# Fitting a minibinder to cytochrome c

How does a small protein grip a surface where aromatic rings, positive charges and hydrophobic side chains sit side by side? This site on a cytochrome c from Pseudomonadota mixes all three, and any polar group that a binder buries there needs a partner to replace the water it loses.

The target sequence: MRLKTHFCTTALIALSASLLACQEPAEPEAPVPGRWYTATQASSGEGLFQAHCASCHGDRAQGLAEDWRKTDADGNYPPPPLNGSAHAWHHPMAVLQRTIVNGGAPVSGVMPGFGETLSEAEVRAVIAYFQSLWADETYARWQEINAR

The starting binder, 82 residues long: SKARLARFMKRVKAKYQELPPEEPEEYAKVSALADEILDELEDEEEEDEDDDEEIDNAIDKIDLEGGPEKMLDVLKKLRDAL

Folding the sequences together gives this model.
């Protein structure tokens, strides 16, 4: 009877050590090669983009106007493509984030601000989605601008 | 003010000179028109940098909306108002 009690105590200590070793946290997801974002960020960003952005920018961020370089009948520039074929890549992350949070002028009338609708992480996820559509050359040009 | 306008034109030039050339013709048109306006504003000195952030925000907004095409439209309106 005493030998069984000693083995139980020793087993509990050994089991505790094993549980601590087995509780190592899951490794964080690595970014997509050559990009800042993870595949999960881009995928969750796609859902958010469809819900909040695609009605004006197109579901693949292609823009909805036939020629985004020309003004509409009211003299306004239409919502531009965000897929790398227009001017979004001219701007660092901070500017892209601020534009989504505060809103801007490129939507029919005024693009709404999303600061009360989307969290900071969700804004980054939206940016990850439309940057995932950028050719590597365009992303590399942006990366150089963003590092300044 | 004319001093603020001169500061704006200098910063438009700086923005478009920083960009890797993708559409060099359109970028050159922006820079050339900014220089033309600066020549008309000659003798205006930009000594105060307190409004640089506000100017840069305006430049970023114009470029996000319509790139060098919209920037040219804006510069033409500003030139015509001189």
């Amino acid at each position: 009877m005493r030998l069984k009690t000693h083995f139980c105590t020793t087993a509990l200590i050994a089991l505790s050590a094993s549980l601590l070793a087995c509780q190592e946290p899951a490794e964080p997801e690595a970014p997509v090669p050559g990009r800042w974002y993870t595949a999960t960020q881009a995928s969750s960003g796609e859902g958010l983009f469809q819900a909040h952005c695609a009605s004006c920018h197109g579901d693949r961020a292609q823009g909805l106007a036939e020629d985004w370089r020309k003004t509409d009948a009211d003299g306004n520039y239409p919502p531009p493509p965000l897929n790398g074929s227009a001017h979004a890549w001219h701007h660092p992350m901070a500017v892209l984030q601020r534009t989504i949070v505060n809103g801007g002028a490129p939507v029919s009338g005024v693009m709404p601000g999303f600061g009360e609708t989307l969290s900071e992480a969700e804004v980054r996820a939206v940016i990850a989605y439309f940057q995932s559509l950028w050719a590597d050359e365009t992303y590399a040009r942006w990366q150089e601008i963003n590092a300044r | 003010s004319k001093a603020r306008l001169a500061r704006f034109m200098k910063r438009v030039k700086a923005k478009y000179q920083e960009l890797p050339p993708e559409e060099p013709e359109e970028y050159a048109k922006v820079s050339a028109l900014a220089d033309e306006i600066l020549d008309e504003l000659e003798d205006e000195e930009e000594e105060d940098e307190d409004d640089d952030e506000e100017i840069d925000n305006a430049i970023d907004k114009i470029d996000l909306e319509g790139g060098p095409e919209k920037m040219l439209d804006v510069l033409k309106k500003l030139r015509d108002a001189l």

All structures and binding outcomes here are computed predictions, not measurements. Each mutant is built on the running best, initially the starting design, and compared with it. Edits always refer to the binder.

## 1. Positions 65 and 68

What comes of E to S at position 65 and P to E at position 68? The binder's loop residue E65 rests against target A105, and its P68, in helix 4, against target H87.

Predicted binding is sharply reduced, and no reliable complex emerges. Losing proline's rigid ring may loosen the start of helix 4, though either edit could be responsible.

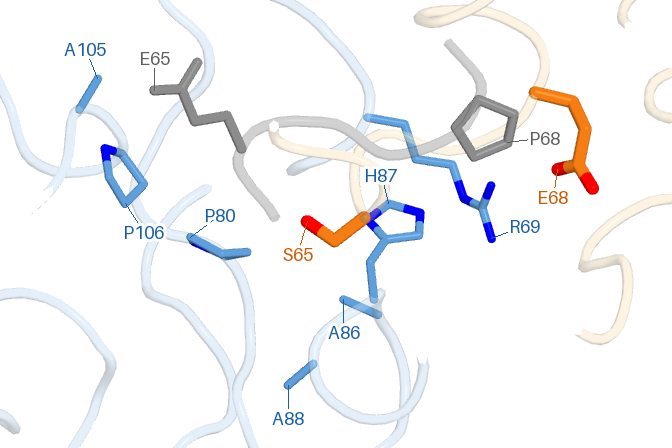
E to S at position 65 and P to E at position 68, overlaid on the earlier pose, with old side chains gray, new ones orange and target residues, including H87 and A105, blue. Each close-up shows one of several predicted models, with close polar atoms joined by dashes; the discussion ignores those that don't recur across predictions.

## 2. Two loops and helix 4

How does the binder take E to Q at position 23, E to P at 65, G to A at 66 and E to N at 69? Its E23 and E69 form salt bridges with target R69, while its E65 meets target A105 and its G66 grazes target Y77 and H87.

The mutant cannot be placed with confidence, and predicted binding is greatly reduced. Removing both charges beside target R69 is one possible cause, and stiffening the loop is another.

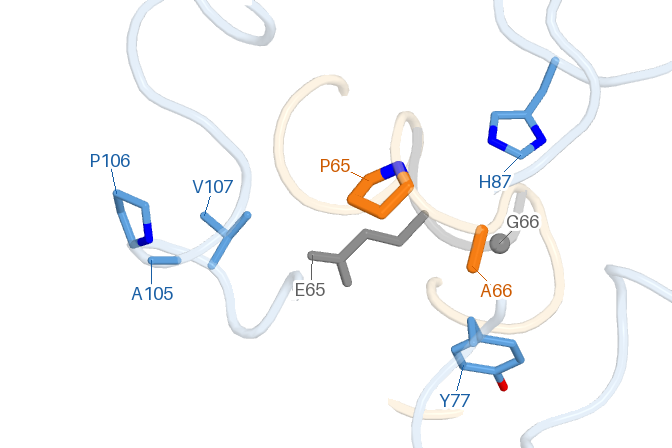
E to P at position 65 and G to A at 66, near target Y77, H87 and A105.

## 3. Positions 63 and 69

What about D to P at position 63 with E to Q at 69? Binder D63, in helix 3, hydrogen-bonds to target H90 and H91, and binder E69 pairs with target R69.

There is a large reduction in predicted binding, leaving no trustworthy pose. Proline lacks the backbone hydrogen that holds a helix together, making it the likelier suspect.

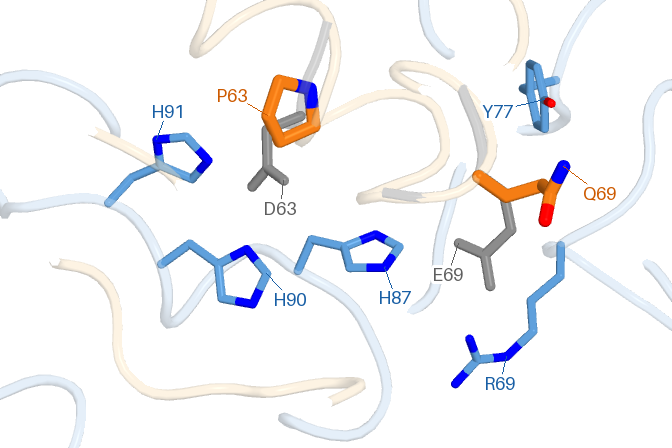
D to P at position 63 and E to Q at 69, overlaid on the earlier pose beside target R69, H90 and H91.

## 4. Helices 3 and 4

What follows from D to N at position 63, L to M at 64, E to P at 69 and K to H at 70? Binder D63 and E69 engage target H90, H91 and R69. Binder L64 nestles among target A88, H91 and T99, and binder K70 lies against target Y77.

Predicted binding is heavily reduced, with no dependable interface. Proline may strain helix 4, or methionine may fit less well than leucine, but the four edits cannot be separated.

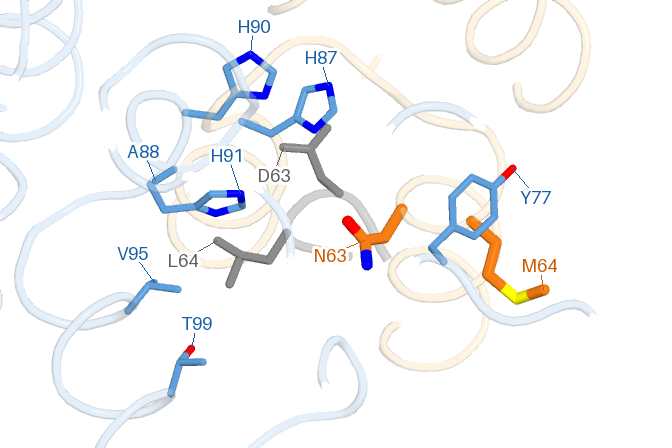
L to M at position 64 and D to N at 63, overlaid on the earlier pose near target A88, H90, H91 and T99.

## 5. Positions 64 and 67

How do two added rings behave, with L to Y at position 64 and G to H at 67? Binder L64 sits against target A88, H91 and T99, and the loop backbone of binder G67 hydrogen-bonds to target H87.

No convincing complex forms, and predicted binding is much reduced. Both replacements are bulkier, so crowding is plausible.

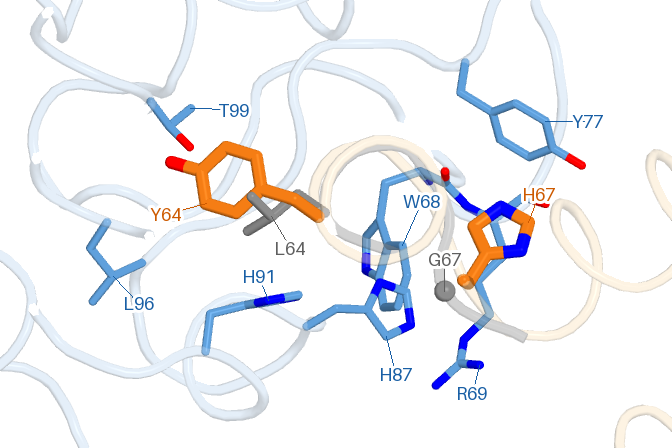
L to Y at position 64 and G to H at 67, overlaid on the earlier pose by target H87, H91 and T99.

## 6. Positions 69 and 70

What happens with E to Q at position 69 and K to H at 70? In helix 4, binder E69 makes its salt bridge to target R69, and binder K70 leans on target Y77.

Predicted binding is improved, and this mutant becomes the running best. Binder Q69 still lies against target R69 and gains a backbone hydrogen bond to target Y77, which binder H70 also touches. Binder E23 adds a hydrogen bond to target H87. The new bonds may outweigh the lost salt bridge. These edits also appear in mutants 3 and 4, suggesting that their companions cause those losses.

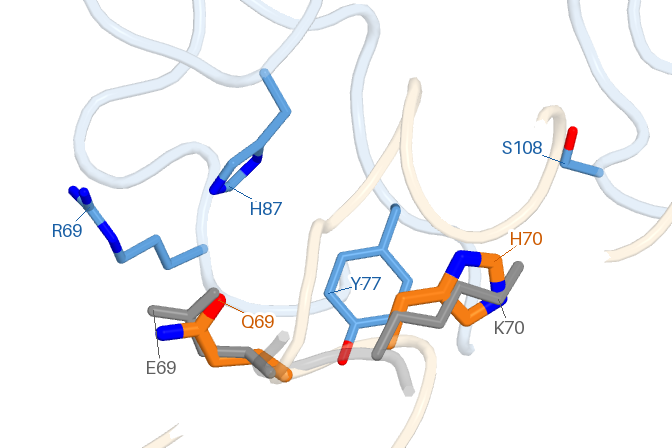
E to Q at position 69 and K to H at 70, with target R69, Y77 and H87.

## 7. Positions 60 and 64

How does helix 3 respond to D to L at position 60 and L to V at 64? Binder D60 hydrogen-bonds to target H91 and touches target V95. One turn along, binder L64 contacts target A88, H91 and T99.

The pair leaves predicted binding greatly reduced and the pose uncertain. Leucine cannot make aspartate's polar contacts, while valine is shorter than leucine and less suited to helices. Either could matter.

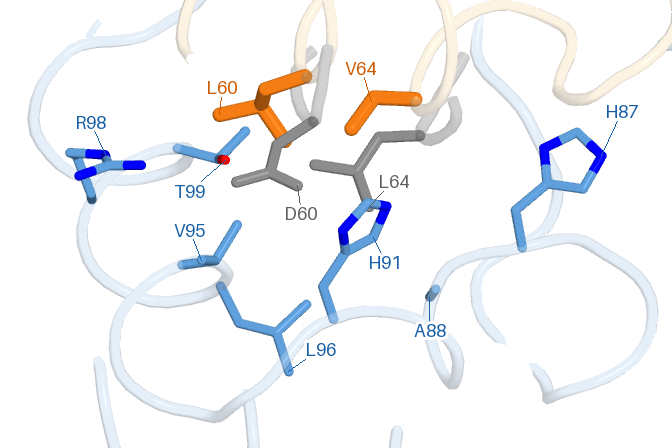
D to L at position 60 and L to V at 64, facing target A88, H91, V95 and T99.

## 8. Positions 22, 27, 61 and 67

What is the effect of E to K at position 22, Y to F at 27, K to R at 61 and G to A at 67? Binder E22 touches target W89 and, like Y27 in the binder's helix 2, hydrogen-bonds to target H90. Binder K61 bonds to the target backbone at G103 and A105, while binder G67 now only skims target H87.

Predicted binding is steeply reduced, without a credible pose. Reversing a charge near an arginine-bearing site may contribute, as may losing tyrosine's hydroxyl.

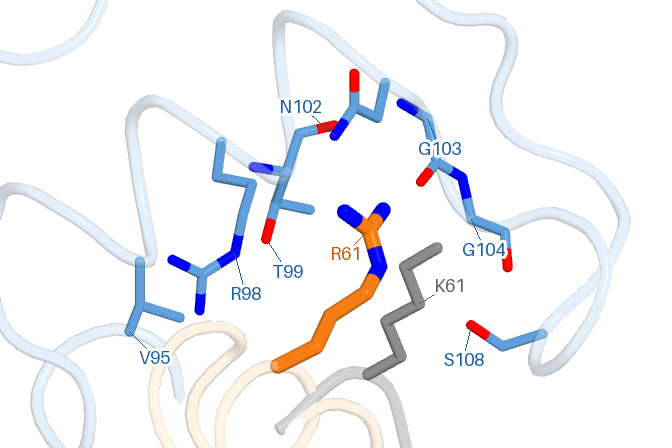
K to R at position 61, overlaid on the earlier pose near target T99, G103 and G104.

## 9. Helix 1 and two loops

Where do K to E at position 15, E to N at 18, E to L at 22 and E to Y at 65 lead? Binder K15 hydrogen-bonds to target H90 and H91, and binder E18 has a backbone hydrogen bond to target R148. Binder E22 meets target W89 and H90, and binder E65 meets target S108.

They lead to strongly reduced predicted binding and no settled placement. Disturbing the polar contacts around target H90 is a possible explanation.

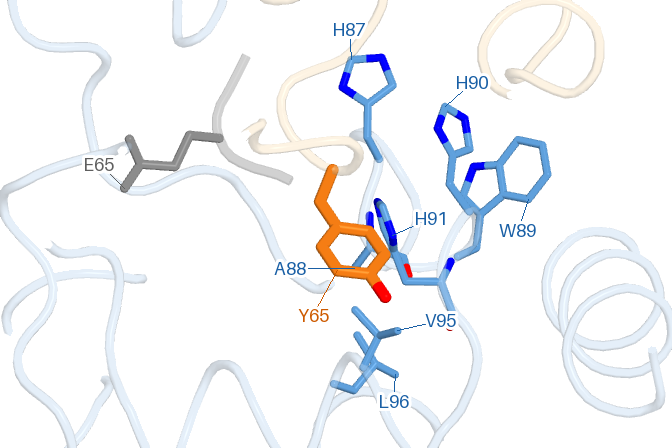
E to Y at position 65, overlaid on the earlier pose with target H87, W89, H90 and H91.

## 10. Positions 57 and 63

What do N to H at position 57 and D to S at 63 do? Both sit in helix 3, where binder N57 hydrogen-bonds to target R98, and binder D63 to target H90 and H91.

With predicted binding improved, this is the new running best. Binder H57 lies against target R98 and N102 and bonds to the backbone of target G103, while binder S63 hardly reaches the target. Binder P20 gains contact with target H90 and I145, and binder K61 with target T99. Binder D60 lets go of target H91, and binder E23 loses its bond to target H87. The broader ring and smaller serine may together let the binder settle differently.

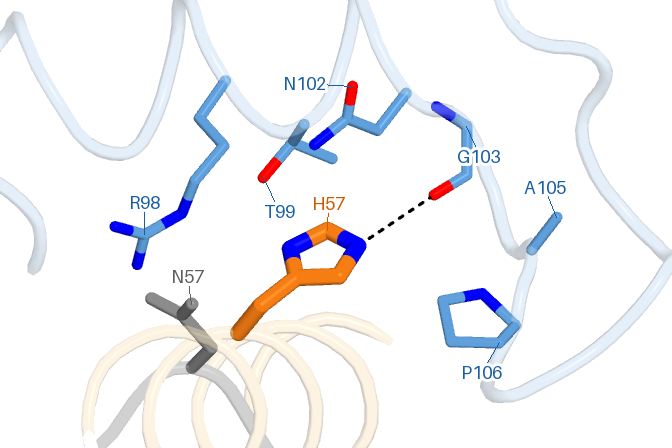
N to H at position 57, beside target R98, N102 and G103.

## 11. Positions 12 and 30

Do V to A at position 12 and V to P at 30 matter? These valines, in helices 1 and 2, make no lasting contact with the target.

Predicted binding is severely reduced, and the pose is unresolved. Interface contacts do not explain this, but a proline in helix 2 or a smaller side chain in helix 1 could destabilize the fold.

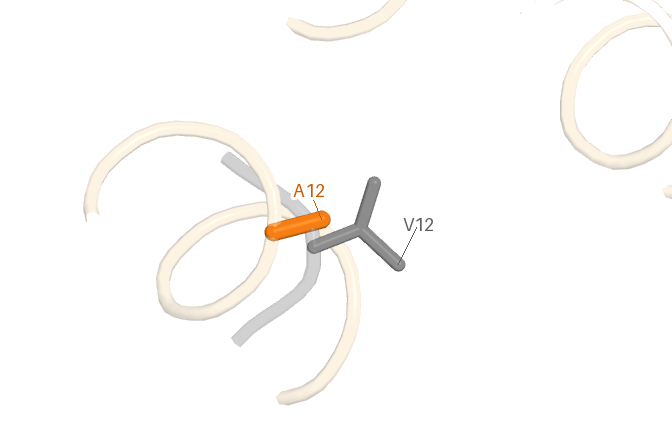
V to A at position 12, with no target residue close enough to draw.

## 12. Positions 14, 21, 31 and 61

What results from A to E at position 14, P to E at 21, S to L at 31 and K to L at 61? Of these, only binder K61 consistently touches the target, at T99 and G104.

The result is improved predicted binding, and all four edits join the running best. Binder L61 fits against target T99, P106 and V107, while the other three still lack steady contacts. Binder H57 trades its bond to target G103 for one to target N102. Binder E23 regains its bond to target H87, and binder D60 touches target H91 again, though binder K15 loses its bond there. Leucine plausibly suits this largely nonpolar patch better than lysine, but no mutant isolates it.

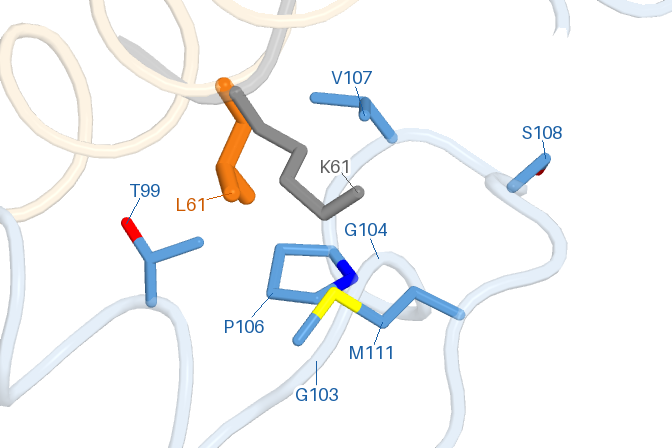
K to L at position 61, among target T99, P106 and V107.

## 13. Positions 23, 57, 65 and 70

How do E to D at position 23, H to Q at 57, E to S at 65 and H to Q at 70 fare? Binder E23 bonds to target R69 and H87, and binder H57 to target R98 and N102. Binder H70 rests on target Y77, which binder E65 only brushes.

Predicted binding is reduced. Binder D23 loses both bonds, and binder Q57 keeps its bond to target N102 but merely touches target R98. Binder Q70 stays on target Y77, and binder S65 remains peripheral. Aspartate's shorter reach may explain part of the loss.

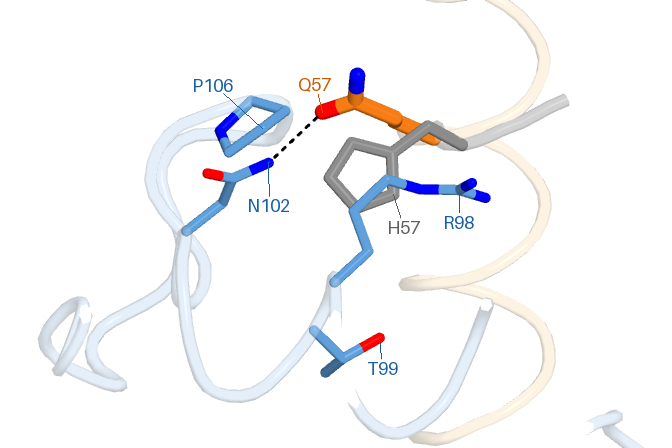
H to Q at position 57, next to target R98 and N102.

## 14. Positions 61, 65, 66 and 73

What about L to E at position 61, E to D at 65, G to D at 66 and D to Q at 73? Binder L61 covers target T99, P106 and V107, the two loop residues make glancing contacts, and binder D73 hydrogen-bonds to target Y77.

Predicted binding is reduced by a wide margin, with no reliable arrangement. Burying a carboxylate against proline and valine is probably costly, though the other edits may contribute.

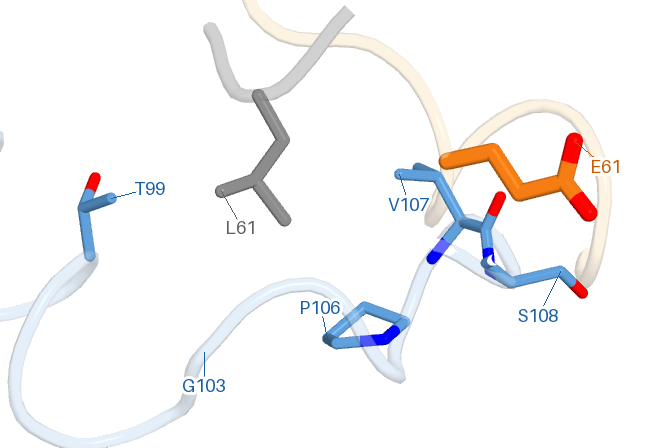
L to E at position 61, overlaid on the earlier pose near target T99, P106 and V107.

## 15. Positions 5 and 47

Does anything follow from L to A at position 5 and E to D at 47? Neither binder residue, in helix 1 and a loop respectively, holds a contact with the target.

Predicted binding is essentially unchanged, so the running best stands. Neither replacement engages the target, although binder E23 loses its hydrogen bond to target H87.

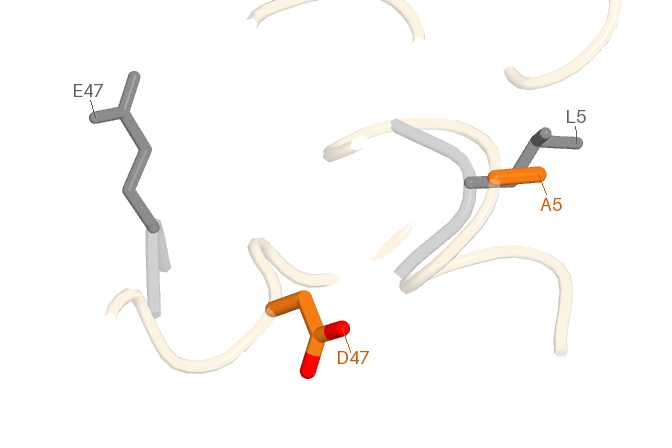
L to A at position 5 and E to D at 47, with no target residue in drawing range.

## 16. Positions 42 and 47

What if E to A at position 42 accompanies E to D at 47? Both loop glutamates lack a regular partner on the target.

Predicted binding stays about level, and neither edit is kept. The new residues also lie outside the interface, which probably explains the indifference.

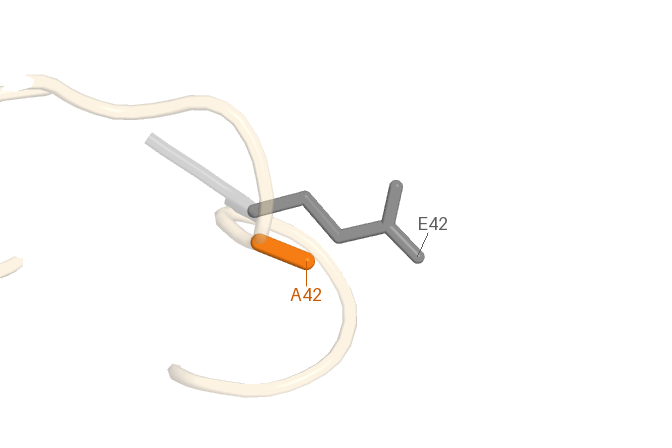
E to A at position 42, with no target residue near enough to show.

## 17. Positions 13 and 42

How does K to R at position 13 combine with E to A at 42? Neither the helix 1 lysine nor the loop glutamate steadily touches the target.

Predicted binding is about the same, and the running best is retained. The replacements gain no stable contacts. The bond from binder E23 to target H87 disappears again, suggesting that it contributes little.

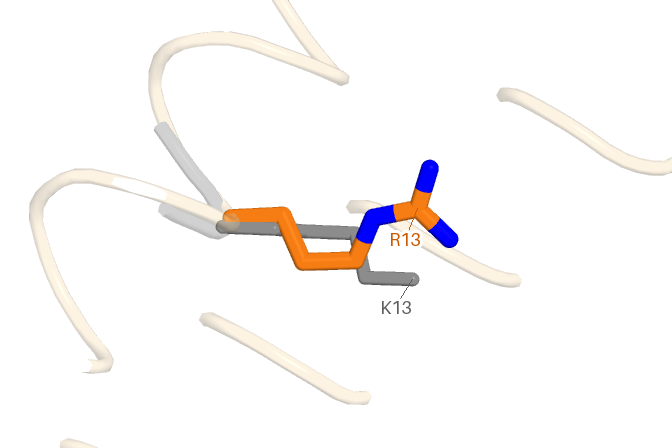
K to R at position 13, with no target residue close enough to appear.

## What this target wants

The overall best is mutant 12, which also carries the edits of mutants 6 and 10. Its modelled interface is confident, and its predicted binding is greatly improved over the start.

Its sequence: SKARLARFMKRVKEKYQELPEEEPEEYAKVLALADEILDELEDEEEEDEDDDEEIDHAIDLISLEGGPQHMLDVLKKLRDAL

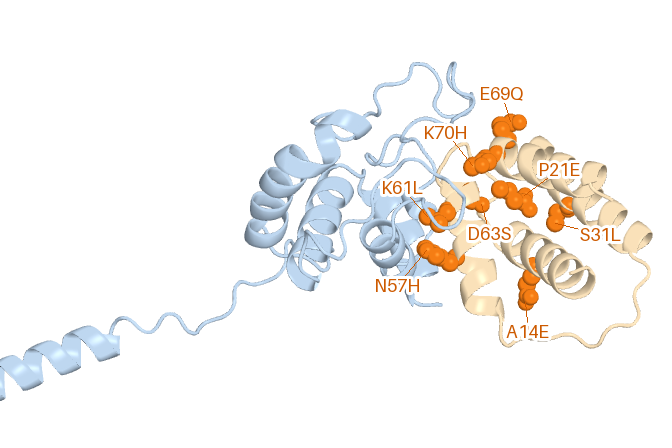
The whole final complex, with the target pale blue, the binder pale orange and side chains that differ from the start as orange spheres.

The predictions favor a hydrophobic face on helix 3, where binder L61, I62 and L64 together cover target A88, H91, T99, P106 and V107. Polar side chains border it: histidine at 57 hydrogen-bonds to target R98 and N102, and aspartate at 60 forms a salt bridge with target R98. A small serine suffices at 63.

On one flank, the favored binder sets P20 and E22 against target W89 and H90, with its glutamates at 22 and 23 reaching target R141 and R69 respectively. In helix 4, its neutral Q69, ring-bearing H70 and acidic D73 gather around target Y77.

Because every mutant combines edits, the cautions are inferences. The predictions argue against new prolines within helices, a negative charge at 61, replacing the leucine at 64, enlarging the glycines at 66 and 67, and giving up the glutamates at 22 and 23.